Engineer: The target is an AbiEi antitoxin C-terminal domain-containing protein, with this sequence: MAPASPAPPATGPSAAPSAGTASGTAATLARLLAPRTDDGELLVTPADVGGPAAFQALVRSGALRRVWGDVAAPVRVPDTPTLRALAVRAVVPRGTVLAGAAAAWVLCGAPAPRTLDLLHPPGRHRPPPHPGRAPRQAQVLRDETVLVAGVLVTSVQRTALDVATRAGTDDALATLRLLREVCGLDVKAAARSLELRHRWPGRPRARDRLALLLAADDVPV

The starting nanobody, numbered sequentially like the target, is: QVQLVESGGGLVQPRGSLRLSCAASGFTSSIILTSWYRQAPGKEREMVSTILISNGASNYSDSVKGRFTISRDNAKNTVYLHMNSLKPEDTAVYYCNAKTGYGRPWGQGTQVTVSS

Folding the sequences together gives this model.
């Protein structure tokens, strides 16, 4: 893979100096000199507007759109996975992984949970208490995570397994449909992955919910 | 990047009025809100007022509500603080600050002195 695409802000693919065309050199320089947007700076908190009461009034009036908790954005700022991850970054400690409904919300815009489910690996300290997060111990493989704006989030497939296992039935099906529609979840692959896992508490519940989604997809019209 | 320059400070009598300006230059389209802060000698900097650039929605600290008005002129990339019914306790250096997609620049400050 060419990790410089998308390149870190300060670096691109290594290019040997050359007597290349002026347009090629000028285009490279212009890209390196362009301002970089810090999407976290587009988020607005109570401190930014003079306190909680002012913040609430701006959200109620529609001047701000609430993203999560006490974090909002101006209505013109697009609602993206990057923005959602940035809104919760301060609540997600390093070494933990956003999971379940919180991961689905970040990835595909499912309803935002009040409390963020976090996974921390065995052998690591539990994160300090915080009312916005609910950590639990679970193994999470490297290929079961993605990095969104500095926040580790379970992959689309792992998110589906966690949601199918732990959410209430109506919420699970609605969320799984969004993961399919917005993030391209392969429901058959997720169902197969579930059955290949050595140990998965709640496997029968998850199996049934994935099967219900597959059965609904087979109905014509 | 965005630069901010305040102006309009000065010496004023109690119950007088003054208009401060915060002129922005650079990537001004990236500004999402602009705030006025003030810092009196020996005190911590405090927020005075904030305005959202896109729609003009604004807020004021309790100490200035009803006396100060924040406004914007997007064509001039300028935010104003209209200060009325000034009191000696309003004496401070007033700073503007912008929240942008590229950082949070501050102006240099402008001194407002309300004689007692």
């Amino acid at each position: 893979m060419a990790p410089a695409s998308p390149a870190p802000p300060a670096t691109g693919p290594s290019a040997a100096p050359s007597a290349g065309t002026a347009s090629g050199t000028a285009a490279t320089l212009a890209r390196l000199l362009a301002p970089r947007t810090d999407d976290g700076e587009l988020l607005v908190t109570p401190a930014d507007v003079g306190g909680p009461a002012a913040f609430q009034a701006l959200v109620r009036s529609g001047a701000l759109r609430r993203v999560w908790g006490d974090v909002a954005a101006p209505v013109r700022v697009p609602d993206t996975p990057t923005l959602r991850a940035l809104a919760v970054r301060a609540v997600v400690p390093r070494g933990t992984v956003l999971a379940g409904a919180a991961a689905a919300w970040v990835l595909c815009g499912a309803p935002a949970p009040r409390t963020l489910d976090l996974l921390h690996p065995p052998g690591r300290h539990r994160p300090p208490p915080h009312p916005g997060r609910a950590p639990r111990q679970a193994q999470v493989l490297r290929d079961e995570t993605v990095l969104v704006a500095g926040v580790l989030v379970t992959s689309v497939q792992r998110t589906a397994l966690d949601v199918a296992t732990r959410a209430g039935t109506d919420d699970a099906l609605a969320t799984l449909r969004l993961l399919r529609e917005v993030c391209g979840l392969d429901v058959k692959a997720a169902a197969r992955s579930l059955e290949l896992r050595h140990r998965w508490p709640g496997r029968p519940r998850a199996r049934d919910r994935l099967a219900l989604l597959l059965a609904a997809d087979d109905v014509p019209v | 990047q965005v630069q901010l320059v305040e102006s309009g400070g000065g010496l004023v009598q109690p119950r007088g009025s003054l208009r401060l300006s915060c002129a922005a230059s650079g990537f001004t389209s990236s500004i999402i809100l602009t705030s006025w802060y003030r810092q009196a000698p020996g005190k911590e900097r405090e927020m005075v007022s904030t305005i959202l650039i896109s729609n003009g929605a604004s807020n004021y600290s309790d100490s200035v509500k009803g006396r100060f008005t924040i406004s914007r002129d997007n064509a001039k990339n300028t935010v104003y603080l209209h200060m009325n019914s000034l009191k000696p306790e309003d004496t401070a250096v007033y700073y503007c600050n912008a929240k942008t997609g590229y950082g949070r620049p501050w102006g240099q400050g402008t001194q407002v002195t309300v004689s007692s």

Analyst: All structures and binding effects here are predictions, not measurements.

Engineer: Does isoleucine in place of the binder's Thr100 make the association less stable?

Analyst: Yes, it is predicted to be much less stable. Thr100, in CDR3, only grazes the target's Glu41, and with isoleucine no reliable pose emerges. The loop may have little room for a larger branched side chain.

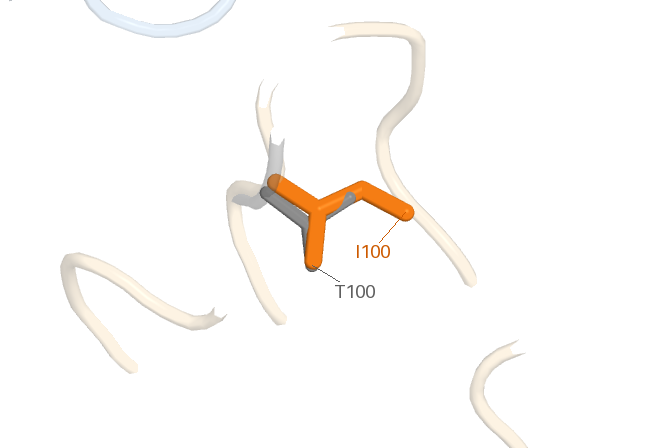
Isoleucine in place of Thr100, with no target residue near enough to draw; close-ups show old side chains in gray, new ones in orange and target residues in blue. These views use one predicted model apiece and draw its polar contacts as dashes; only those that persist from model to model count as bonds in the text.

Engineer: I'm worried tyrosine in place of Arg104 might wreck binding. Should I be?

Analyst: Yes, binding is predicted to worsen. This CDR3 arginine forms salt bridges with the target's Glu41 and Asp48. Neutral tyrosine cannot supply that charge, which may be why the variant has no dependable placement.

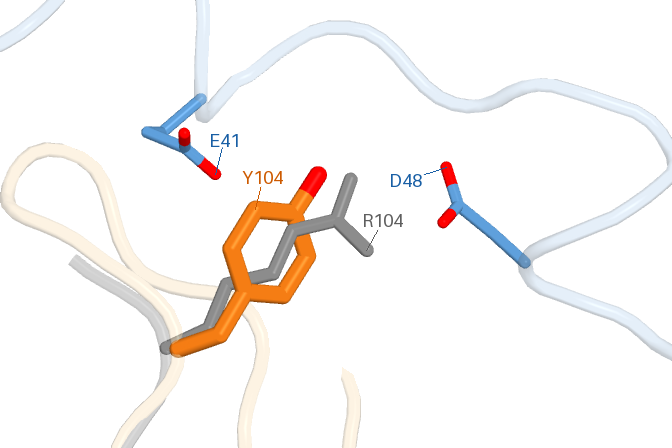
Tyrosine in place of Arg104, with the target's Glu41 and Asp48.

Engineer: Would the nanobody bind better or worse with tyrosine in place of Phe27?

Analyst: Neither, predicted binding is similar. Either ring at this CDR1 position rests against the target's Pro35, so the hydroxyl seems to add little. Phenylalanine stays.

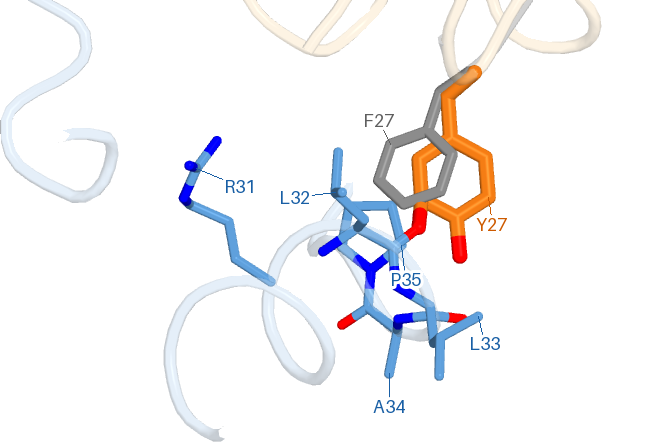
Tyrosine in place of Phe27, with target residues Arg31 through Pro35.

Engineer: Say whether leucine in place of Lys99 raises binding.

Analyst: It doesn't; it lowers predicted binding. Lys99, in CDR3, forms salt bridges with the target's Glu41 and Asp48, hydrogen-bonds to the backbone of Glu41 and Leu43, and lies against Val44. Leucine keeps hydrocarbon bulk but lacks the charged tip, a likely reason its pose is uncertain.

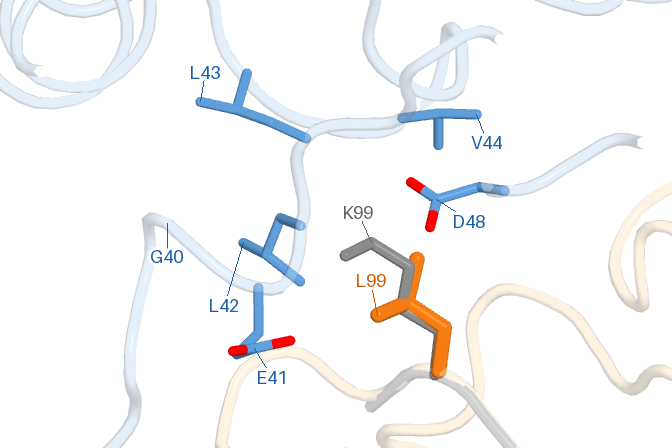
Leucine in place of Lys99, with the target's Glu41, Leu43, Val44 and Asp48.

Engineer: Glycine in place of Thr100: good idea or bad idea for binding?

Analyst: Good idea, predicted affinity rises sharply. Glycine only brushes the target's Asp38, Glu41 and Leu42. Nearby, the binder's Arg104 now packs against Glu41, while Lys99 gives up its Val44 contact and its hydrogen bond to the Glu41 backbone. Given the isoleucine result, I infer that a small, flexible residue lets CDR3 settle better. This becomes the parent.

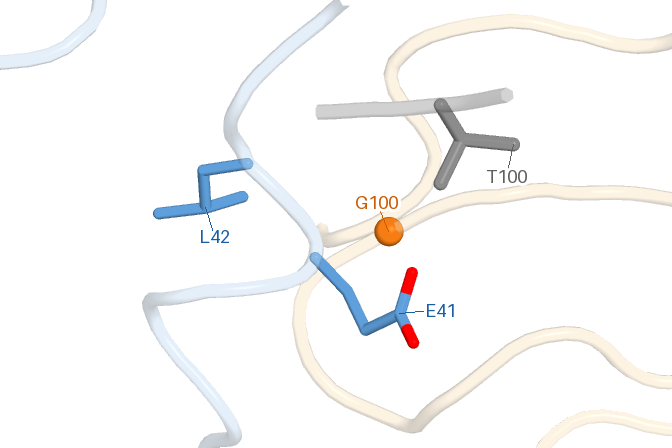
Glycine in place of Thr100, with the target's Glu41 and Leu42.

Engineer: Rate alanine in place of Thr50: helps, hurts, or neutral?

Analyst: It hurts predicted binding badly. Thr50, in CDR2, sits against the target's Val49, whereas alanine scarcely reaches Val49 or Asp48. The binder's Leu33 also loses contact with the target's Val44, suggesting that the smaller side chain loosens the surrounding packing.

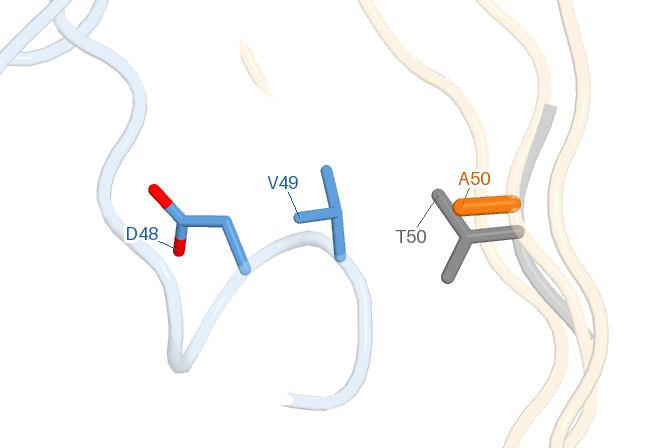
Alanine in place of Thr50, with the target's Asp48 and Val49.

Engineer: Does threonine in place of Ser35 make the association less stable?

Analyst: Yes, the modelled association is less stable. Both residues at this CDR1 position only skim the target's Asp48, but the binder's Lys99 loses its salt bridge to the target's Glu41. The extra methyl may disturb the lysine's placement.

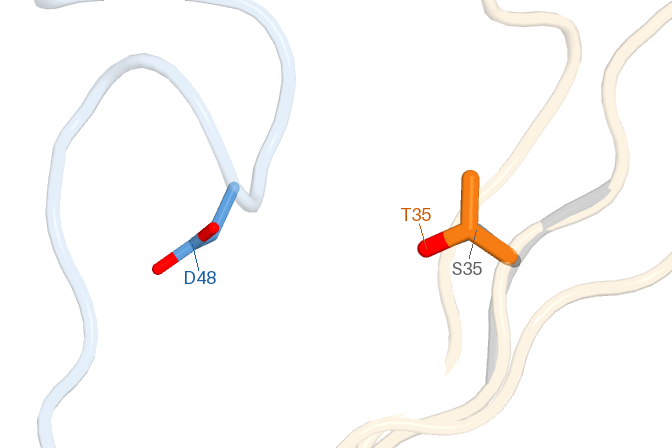
Threonine in place of Ser35, with the target's Asp48.

Engineer: I'm worried glycine in place of Asn55 might wreck binding. Should I be?

Analyst: No, it seems to leave predicted binding alone. Asn55, in CDR2, has only a faint contact with the target's Ala63, and glycine has no lasting contact, so there is apparently little to lose. The parent keeps asparagine.

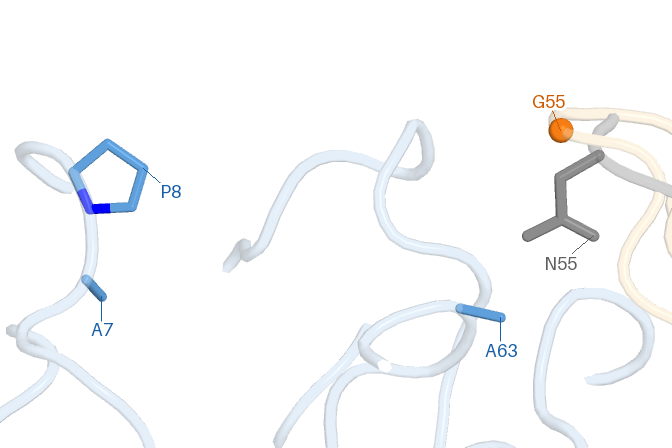
Glycine in place of Asn55, with the target's Ala7, Pro8 and Ala63.

Engineer: Would it bind better or worse with arginine in place of Gly101?

Analyst: Better, the predictions say. Arginine preserves this CDR3 position's backbone hydrogen bond with the target's Asp38, adds a salt bridge to Asp39 and lies along Leu42. The pose shifts, and the binder's Tyr102 loses a hydrogen bond to the backbone of the target's Pro35. A long, positive side chain suits this acidic stretch, which probably outweighs that loss. This is the new parent.

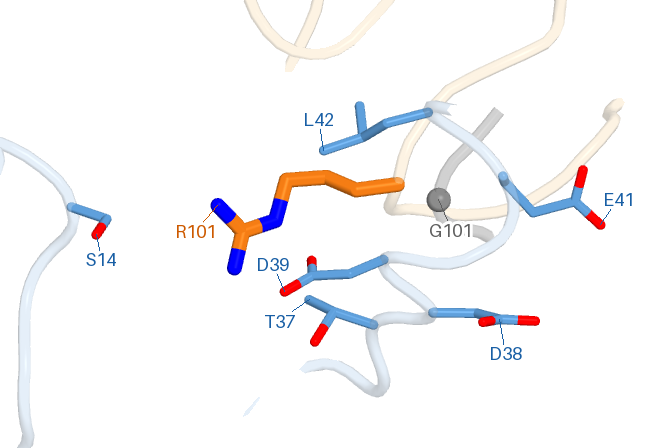
Arginine in place of Gly101, with the target's Asp38, Asp39 and Leu42.

Engineer: Say whether valine in place of Ile32 raises binding.

Analyst: It doesn't; computed binding is flat. Valine at this CDR1 position still meets the target's Leu42 and Pro74, so a slightly shorter aliphatic side chain appears sufficient. Isoleucine stays.

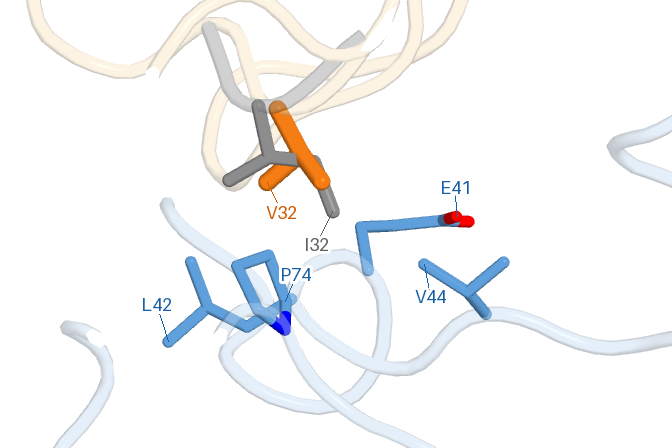
Valine in place of Ile32, with the target's Leu42 and Pro74.

Engineer: Arginine in place of Lys99: good idea or bad idea?

Analyst: Bad idea; predicted binding drops steeply. In the parent, lysine bridges the target's Glu41 and Asp48 and hydrogen-bonds to the Leu43 backbone. Arginine keeps the charge yet yields no trustworthy pose. Taken with leucine, that suggests the site needs both a positive charge and lysine's compact tip.

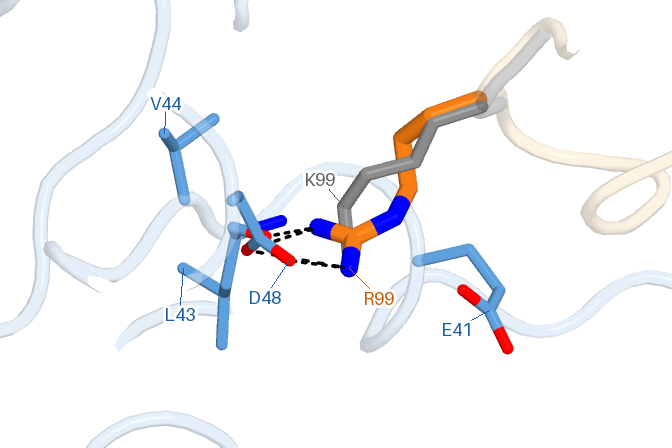
Arginine in place of Lys99, with the target's Glu41, Leu43, Val44 and Asp48.

Engineer: Rate valine in place of Asn59: helps, hurts, or neutral?

Analyst: It helps predicted binding. Asn59, in CDR2, hydrogen-bonds to the backbone of the target's Val49 and touches Ala54. Valine gives up that bond but nestles against Val49, Ala54 and Leu58, while the binder's Thr50 stops packing against Val49. This nonpolar patch seems to reward hydrophobic contact over the hydrogen bond. Valine is carried forward.

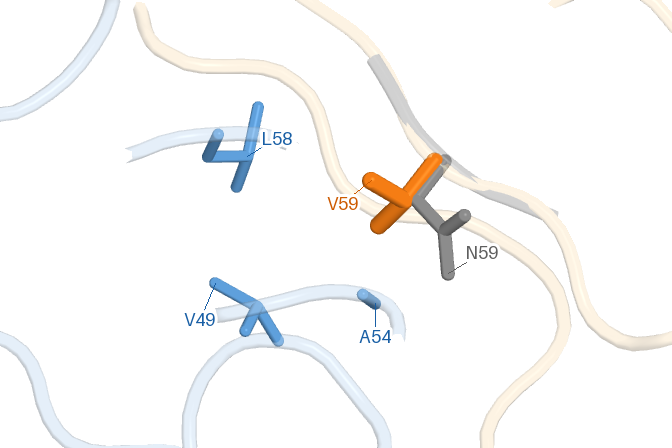
Valine in place of Asn59, with the target's Val49, Ala54 and Leu58.

Engineer: Does phenylalanine in place of Ile32 make the association less stable?

Analyst: Yes, far less stable in the predictions. The ring keeps the target's Leu42 but loses Pro74, and the pose moves. The binder's Arg101 gains contact with Thr37 but loses its backbone bond to Asp38, while Ser54 and Arg104 stop packing against the target's Arg76 and Glu41, respectively. Since valine is tolerated, the ring is probably too bulky.

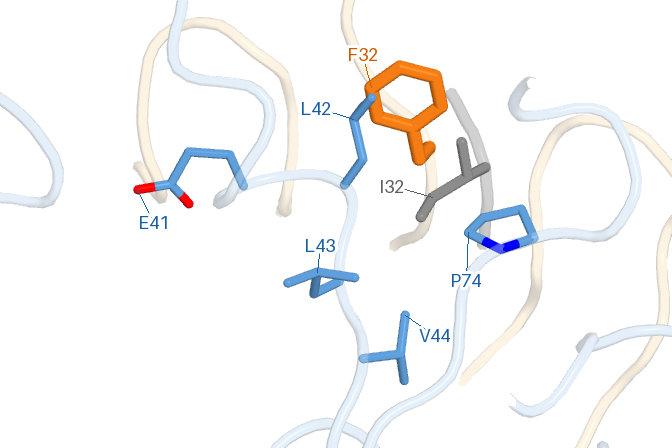
Phenylalanine in place of Ile32, with the target's Leu42, Val44 and Pro74.

Engineer: I'm worried asparagine in place of Ser54 might wreck binding. Should I be?

Analyst: No, binding is expected to stay about the same. Both small polar residues at this CDR2 position lean on the target's Arg76, with no new interaction. Serine stays.

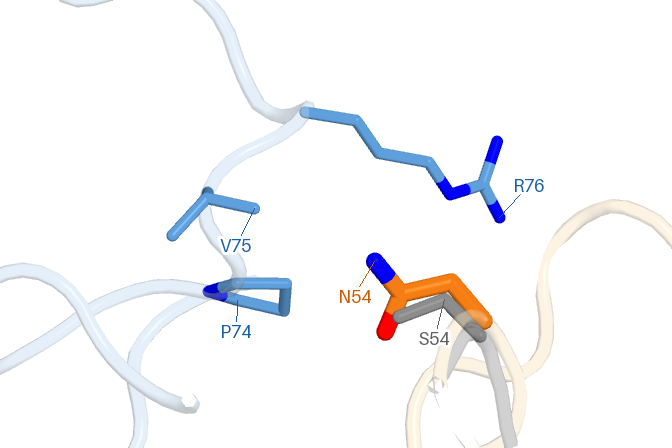
Asparagine in place of Ser54, with the target's Pro74, Val75 and Arg76.

Engineer: Would it bind better or worse with phenylalanine in place of Leu52?

Analyst: Much worse, by prediction. Leu52, in CDR2, fits against the target's Ala63 and Leu64. Phenylalanine keeps Leu64 and trades Ala63 for Leu58 and Pro74, but the binder's Val59 loses the target's Val49.

In CDR3, Lys99 regains the target's Val44 and its Glu41 backbone bond but stops packing against Glu41, and Arg101 touches Thr37 but loses its Asp38 backbone bond. The larger ring seems to win local contacts at the expense of the overall fit.

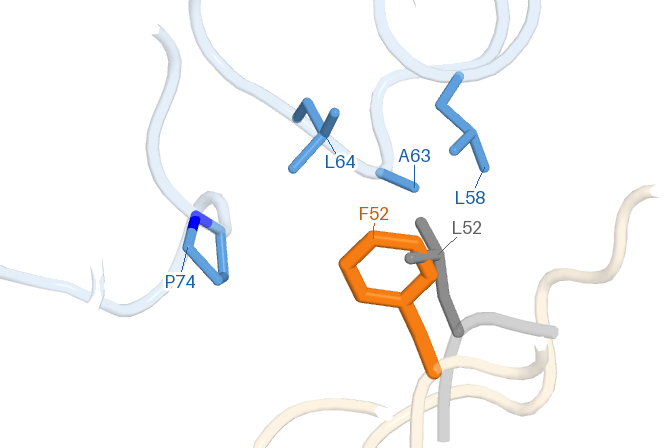
Phenylalanine in place of Leu52, with the target's Leu58, Ala63, Leu64 and Pro74.

Engineer: Say whether lysine in place of Tyr102 raises binding.

Analyst: It doesn't; it greatly lowers predicted binding. This CDR3 tyrosine lies against the target's Pro35 and Thr37, whereas lysine finds no stable partner. The pose shifts, and the binder's Arg101 loses its backbone bond to the target's Asp38. Despite the acidic residues nearby, this spot appears to need a broad packing surface more than a charge.

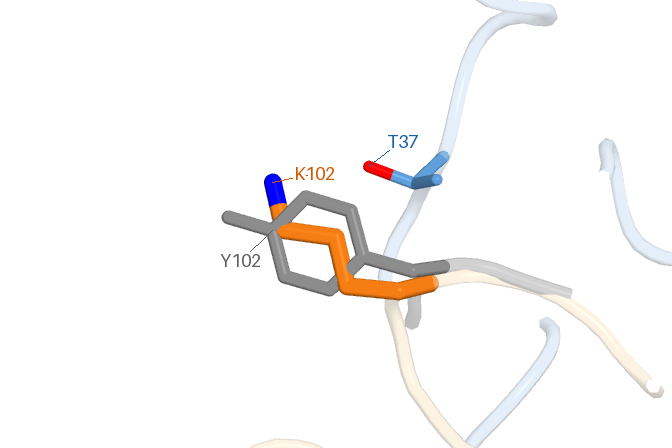
Lysine in place of Tyr102, with the target's Thr37.

Engineer: Which design comes out best?

Analyst: The one with glycine in place of Thr100, arginine in place of Gly101 and valine in place of Asn59. It is predicted to bind far better than the start, with a confidently modelled interface. Its sequence is: QVQLVESGGGLVQPRGSLRLSCAASGFTSSIILTSWYRQAPGKEREMVSTILISNGASVYSDSVKGRFTISRDNAKNTVYLHMNSLKPEDTAVYYCNAKGRYGRPWGQGTQVTVSS

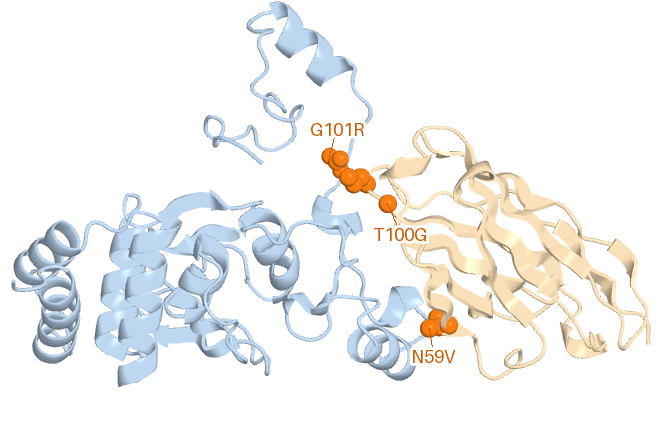
The whole final complex, with the target pale blue, the binder pale orange and side chains that differ from the start as orange spheres.

Engineer: What does this target want from a binder?

Analyst: The predictions favor precisely placed positive charges in CDR3: Lys99 and Arg104 facing the target's Glu41 and Asp48, and Arg101 reaching Asp39. Alongside them, they favor glycine at binder position 100 and Tyr102 against the target's Pro35 and Thr37.

On the nonpolar surface, they favor moderately sized aliphatic side chains: isoleucine or valine at binder position 32 against Leu42 and Pro74, Leu52 against Ala63 and Leu64, and Val59 against Val49, Ala54 and Leu58. Binder positions 27, 54 and 55 tolerate the mutations tried.

They argue against phenylalanine at binder position 32 or 52, isoleucine at 100, shrinking Thr50, enlarging Ser35, and giving up the ring at 102 or the charge at 104. At position 99, even arginine is a poor substitute for lysine.